The target is 2-amino-4-hydroxy-6-hydroxymethyldihydropteridine diphosphokinase from a Chloroflexota bacterium.

Target sequence: MVEAYLGLGSNLGDRAANLWEAVRRLHRAPDCSVERVSRLYETEPVGPVRQTWFLNAVIAVETMLSPLELLNTVKAIEHDMGRPAEGAAERWGPRVIDIDVLLYGEAEVLSDALVVPHPELWNRRFVLAPLQDVLPAGALAERAHARLREIGELPVVRLRAPGSPVDRV

Starting minibinder sequence: MTKEEFEALSAEEQKAVRDEVRFKKYLKAMEKLKNGDPEDLTLEDQNNLAMELIAPDAFERLRRR

Predicted complex (target, then binder):
């Protein structure tokens, strides 16, 4: 059993519903169990194309899958949620969900298919903010907290209101 | 149950044991939410509440007991 951390993002459709559906699918996947889910954060889009704001979260998943098997599981979920059936005309351009493998225990993976720790983990506010919610107390959590202070306030990342578990009641 | 007994369970059985623990934590967090100030909820409380969204079928079964 290894604890992996996955970053989730959505900026199309019902963003919260997309995130929760992805989390449910990960929890139901063979040899995977979602253990912790961060709060939901809204993230200002970056780049030349104007987009809706992202909704971002990070989850902790306990898994028997190898790093590459976990990646394949993640890619299958992204594909199934974000695309029409294979060969059908595309209704939308991008997928409605993005799932990144951020951490896989203490492992380092460097391959063409997968790099873990995720190469941009320490540079992305929309990763670091929710990652703080799910990391256990310790050096990694302290590093995430310190790094978030160092990299400034842009792009804007803020708690979604309403975006917590209590909103569903 | 001991760690050795838990580890001897199948993956499916282990998930069921964890779901029961999650449900007990959910009930404690829900009681805190109902009886207290929502601002007093910890991140752990919020995560425990979220587990109903993640494992709805398991929670429905456990709730009926």

Every structure and binding effect described here is predicted by computation, not measured.

The first mutant, Leu49Gln, is less likely to bind than the starting design, by the model. Leu49, in the binder's third helix, rests against target Pro165, and its backbone hydrogen-bonds to target Arg168. The mutant cannot be placed reliably on the target, perhaps because a polar amide is a poor partner for proline's nonpolar ring. The starting design remains the reference, the design that each new mutant is built from and compared with.

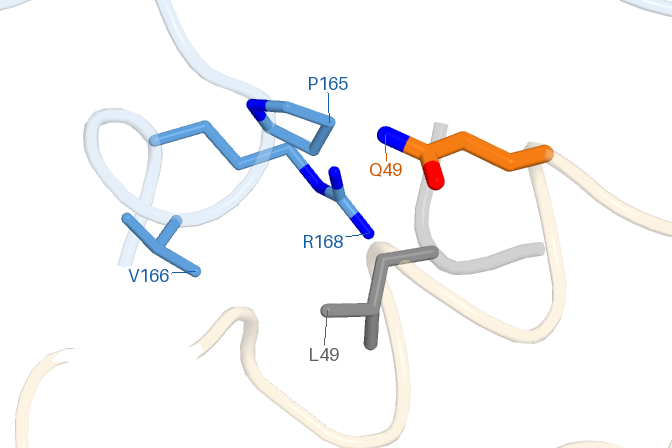
Leu49Gln, laid onto the earlier pose near target Pro165, Val166 and Arg168, with the old side chain gray, the new one orange and target residues blue. In every panel, a dashed line is a polar contact in that particular model; a bond that most other predictions lack is treated as absent in the text.

Arg22Tyr is predicted to weaken binding and is dropped. From the second helix, binder Arg22 hydrogen-bonds to Ser33 and forms a salt bridge with Glu35, both on a target strand. With tyrosine the binding position becomes uncertain. The charge is gone, but the difficulty may instead be fitting a large, rigid ring against the strand.

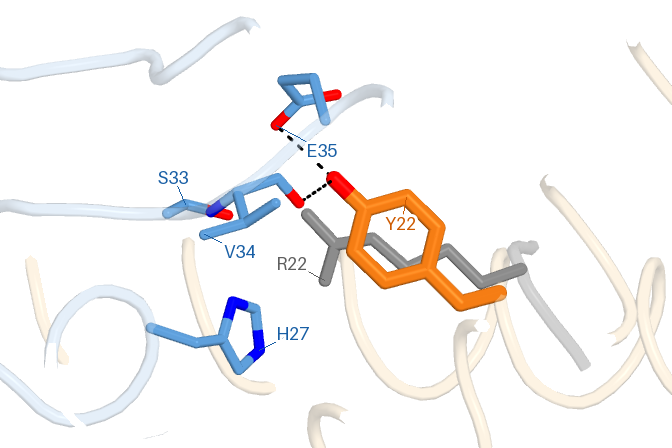
Arg22Tyr with target His27, Ser33, Val34 and Glu35.

With Leu33Phe, predicted binding stays about the same. Binder Leu33 only grazes target Val166, and phenylalanine finds no consistent partner, so this position seems to have little at stake in the interface. The reference is unchanged.

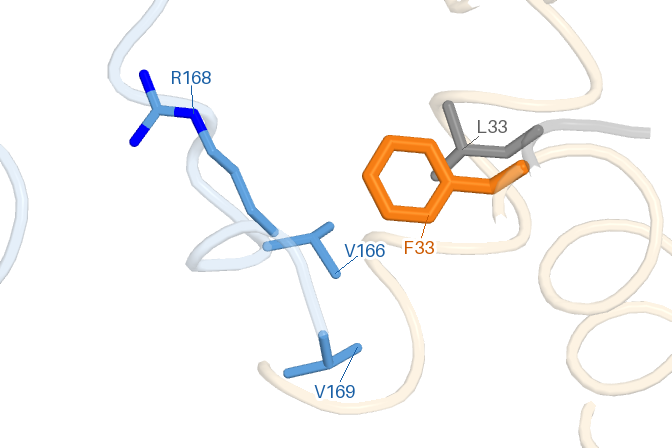
Leu33Phe with target Val166, Arg168 and Val169.

Ala11Gly/Arg22Leu improves the modelled interface and becomes the reference. Binder position 11 brushes target Asp31 both before and after. Leu22 gives up arginine's polar bonds and lies lightly against target His27, Val34 and Glu35, so that salt bridge is dispensable here.

Elsewhere, binder Arg18 gains contact with target Glu62, binder Asp19 hydrogen-bonds to target His27, and binder Met51 meets target Val34, while binder Asn47 loses its hydrogen bond to the backbone of target Glu35. The helices may be settling differently, but neither substitution can be credited alone.

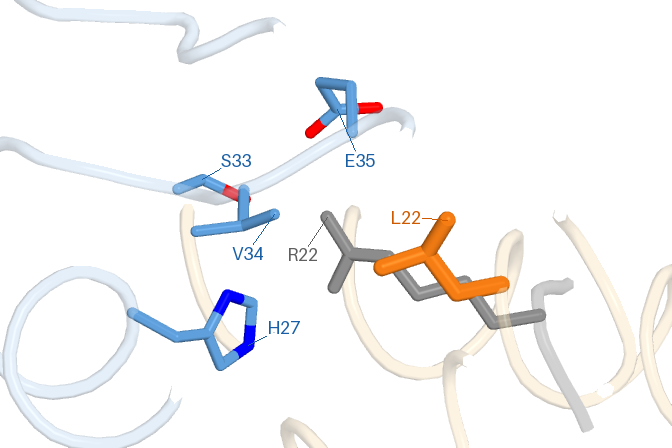
Arg22Leu with target His27, Ser33, Val34 and Glu35.

Asp19Glu leaves the modelled interface about as good as before and is not adopted. Glutamate, one carbon longer, keeps the hydrogen bond to target His27 and also leans against that residue, with no clear benefit in this design.

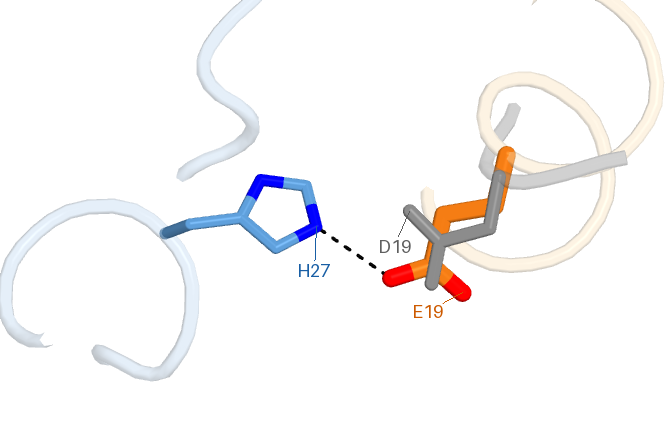
Asp19Glu with target His27.

For Pro56Lys, the model finds binding far less likely, and the reference stands. Pro56 begins the binder's fourth helix and sits against target Arg24, whereas the mutant has no dependable placement. Lysine would bring a positive charge close to arginine and remove proline's restraint on the backbone, and either could be costly.

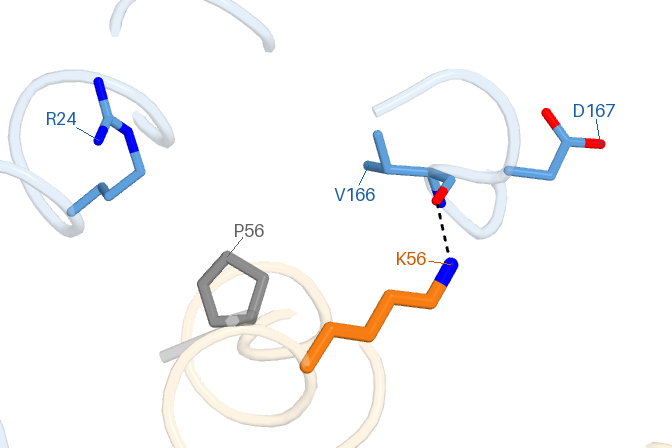
Pro56Lys with target Arg24, Val166 and Asp167.

Lys25Asn/Leu43Ala/Asn47Leu is predicted to weaken binding greatly and is discarded. In the reference, binder Lys25 has no lasting target contact, Leu43 lies against target Arg39 and Asp133, and Asn47 skims target Arg36, Val37, Ser38 and Asp133. The model cannot settle on a complex for the mutant. Alanine removes most of a contacting side chain at 43, and leucine cannot offer side-chain hydrogen bonds at 47, but their effects are not separated.

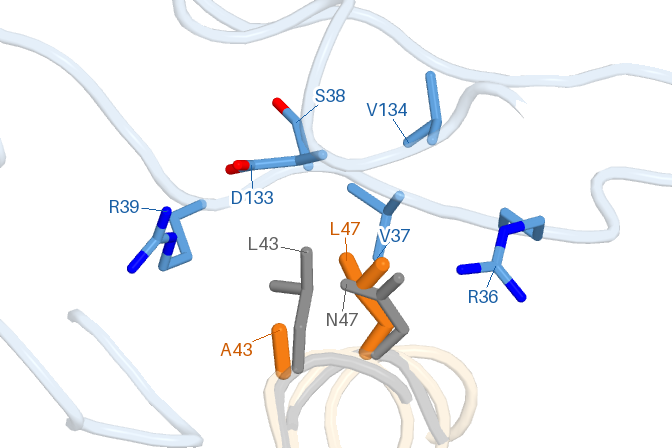
Asn47Leu and Leu43Ala, laid onto the earlier pose near target Arg36, Val37, Ser38, Arg39, Asp133 and Val134.

Under Leu33Asn/Ile54Val, the modelled interface deteriorates sharply, leaving no trustworthy arrangement, and the reference is retained. Binder Leu33 has no regular partner on the target, but binder Ile54 fits among target Trp20, Val23, His27, Val34 and Val37. Valine, one carbon smaller, may underfill this largely hydrophobic patch between helix and strand. Asparagine at 33 could also disturb the binder's own fold.

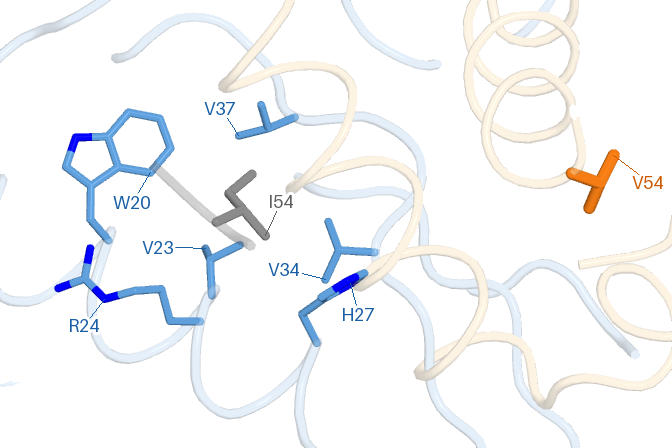
Ile54Val, laid onto the earlier pose near target Trp20, Val23, Arg24, His27, Val34 and Val37.

Met51Phe makes the binder more likely to bind, by the model, and is carried forward. The contacts do not explain why. Binder Met51 touches target Val34, phenylalanine holds no persistent target contact, and binder Ile54 loses touch with target Trp20. Better packing within the binder is one untested possibility.

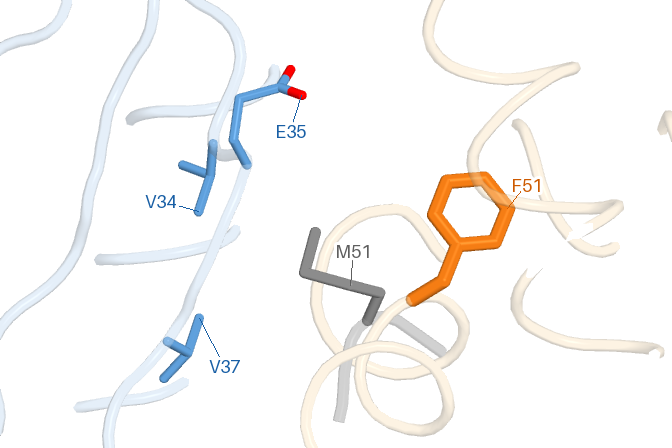
Met51Phe with target Val34, Glu35 and Val37.

Asp19Glu, now made alongside Phe51, is predicted to strengthen binding and joins the reference. Glutamate again keeps the hydrogen bond and adds contact with target His27. This time binder Lys15 also meets His27, and binder Leu41 and Leu49 reach target Pro165 and Val166, respectively, although the backbone of binder Leu53 loses its hydrogen bond to target Arg24. The value of a substitution can evidently depend on the sequence around it.

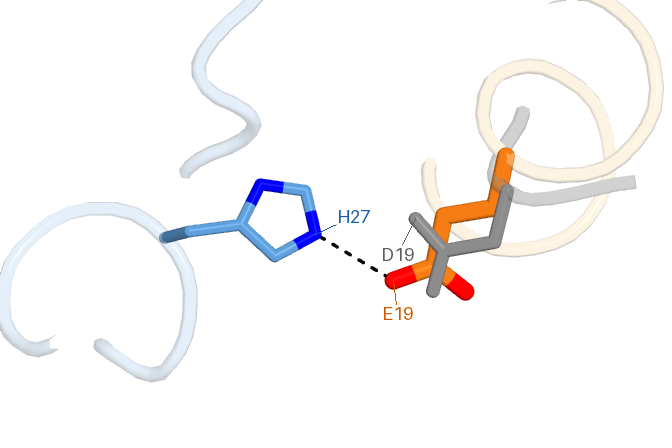
Asp19Glu with target His27.

Leu53Met has no appreciable effect on predicted binding and is set aside. Binder Leu53 touches target Trp20 and Arg168. Methionine keeps only the tryptophan, and binder Pro38 and Leu41 lose contact with target Pro165. Either hydrophobic side chain seems adequate against Trp20.

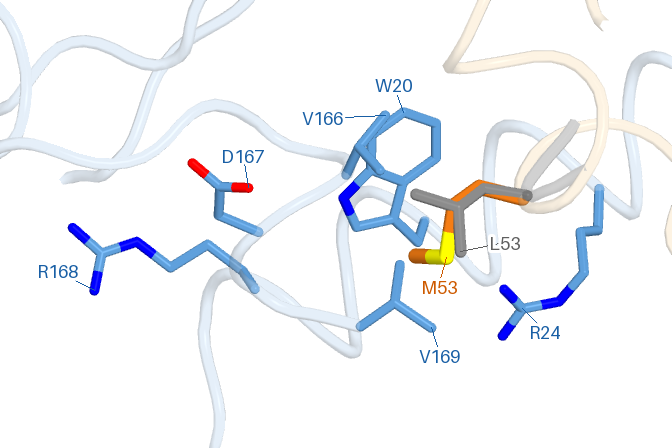
Leu53Met with target Trp20, Arg24, Val166, Asp167, Arg168 and Val169.

The mutant Glu7Pro/Glu12Lys/Arg18Phe is much less likely to bind, by the model, and goes no further. Binder position 7 stays off the target, though proline could disrupt the first helix. Lys12 removes a like-charge pairing with target Asp31 but also loses glutamate's hydrogen bond to that residue's backbone. Phe18 lies against target Met1, Glu35 and Glu62, yet cannot replace arginine's salt bridges to both glutamates. Binder Gln14 gains contact with target Met1, while contacts with target Pro165, Val166 and Arg168 are lost. The missing salt bridges are a plausible cause, although no mutant isolates them.

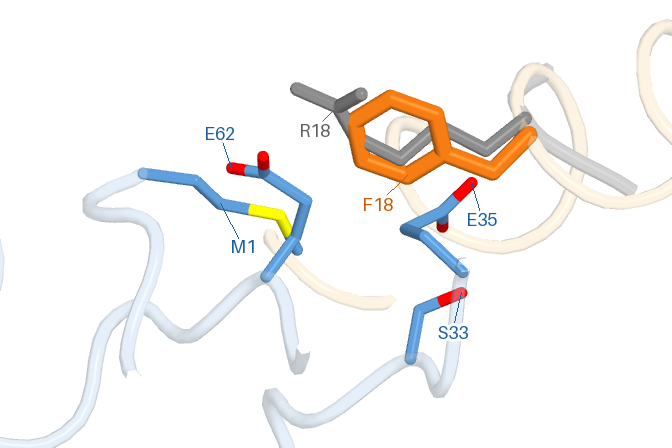
Arg18Phe with target Met1, Ser33, Glu35 and Glu62.

Glu7Asp/Ala50Met causes a large deterioration of the modelled interface, so the reference holds. Neither acid at binder position 7 engages the target. Ala50 just reaches target Trp20, and methionine makes fuller contact with it. The backbone bond from binder Leu53 to target Arg24 returns, but binder Pro38 and Leu49 part from target Pro165 and Val166. The larger side chain may shift the helix, or aspartate may destabilize the binder; added contact alone does not guarantee a gain.

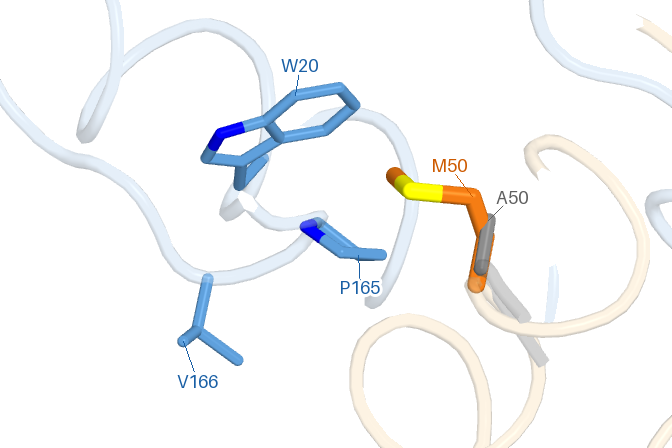
Ala50Met with target Trp20, Pro165 and Val166.

Asn47Glu is predicted to weaken binding substantially and is not kept. Binder Asn47 lightly touches target Arg36 and Val37, while the mutant yields no reliable complex. A nearby arginine might seem to invite an acid, but target Glu35 and Asp133 are also close. Glutamate is longer, too, and cannot donate hydrogen bonds to backbone carbonyls as asparagine can.

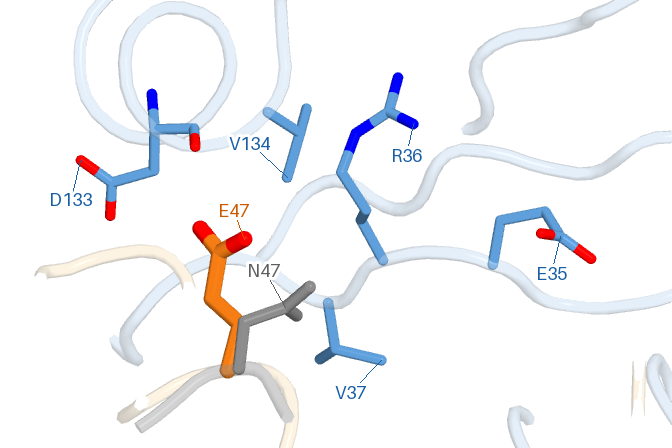
Asn47Glu, laid onto the earlier pose near target Glu35, Arg36, Val37, Asp133 and Val134.

With Leu22His/Glu52Leu/Leu53Met, the modelled interface improves, giving a new reference. Binder His22 replaces leucine's glancing contacts with a hydrogen bond and closer contact to target Glu35. Binder Glu52 has no stable partner in the previous reference, whereas Leu52 meets hydrophobic target Val169. Met53 keeps target Trp20, exchanges Arg168 for Val169, and restores the backbone bond to Arg24. Contacts with target Pro165 and Val166 fall away. Since Leu53Met alone is neutral, the gain probably involves one or both of the other substitutions, perhaps in concert with it.

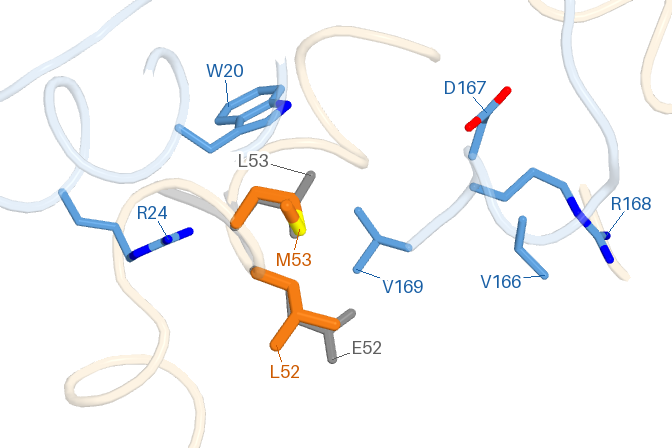
Leu53Met and Glu52Leu with target Trp20, Arg24, Val166, Asp167, Arg168 and Val169.

Gln14Ser lowers the modelled likelihood of binding and is left out. Binder Gln14 brushes target Met1 and Met64, but the shorter serine reaches only Met1. Binder Lys15 and Ala55 also lose contact with target Cys32 and His27, respectively. Serine favors helices less than glutamine does, which might loosen this part of the binder.

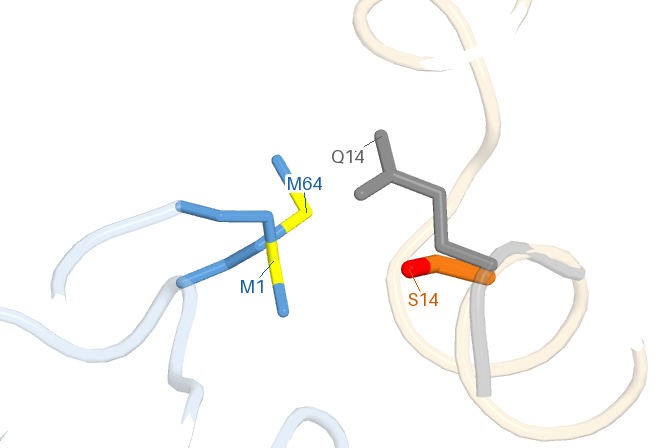
Gln14Ser with target Met1 and Met64.

The best design overall carries Ala11Gly/Asp19Glu/Arg22His/Met51Phe/Glu52Leu/Leu53Met. By the model, it is far more likely to bind than the starting design, and its interface is predicted with confidence.

Final sequence: MTKEEFEALSGEEQKAVREEVHFKKYLKAMEKLKNGDPEDLTLEDQNNLAFLMIAPDAFERLRRR

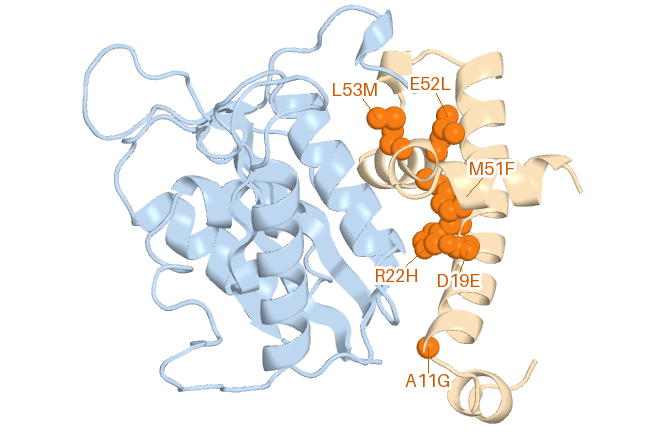
The final complex, with the target pale blue, the binder pale orange and side chains that differ from the start as orange spheres.

Against this target, the predictions favor a hydrophobic center flanked by well-matched polar groups. Binder Ile54 fills the patch around target Val23, His27, Val34 and Val37. Small Ala50 and leucine or methionine at 53 face target Trp20, while Leu52 meets target Val169 and Pro56 meets target Arg24. Binder Leu43 covers target Arg39 and Asp133, and neutral Asn47 bonds to the target backbone at Glu35 and Val37. Phenylalanine is preferred at binder position 51, for reasons that remain unclear.

On the binder's second helix, the favored pattern is positive Arg18 against target Glu35 and Glu62, His22 hydrogen-bonding to target Glu35, Glu19 at target His27, and Lys15 bonding to the target backbone at His27, Ala29 and Cys32.

The predictions argue against serine at binder position 14, tyrosine at 22, glutamate at 47, glutamine at 49 and lysine at 56. Shrinking Leu43 or Ile54, enlarging Ala50 and removing the charge of Arg18 also look unfavorable, though each is tested only alongside other substitutions.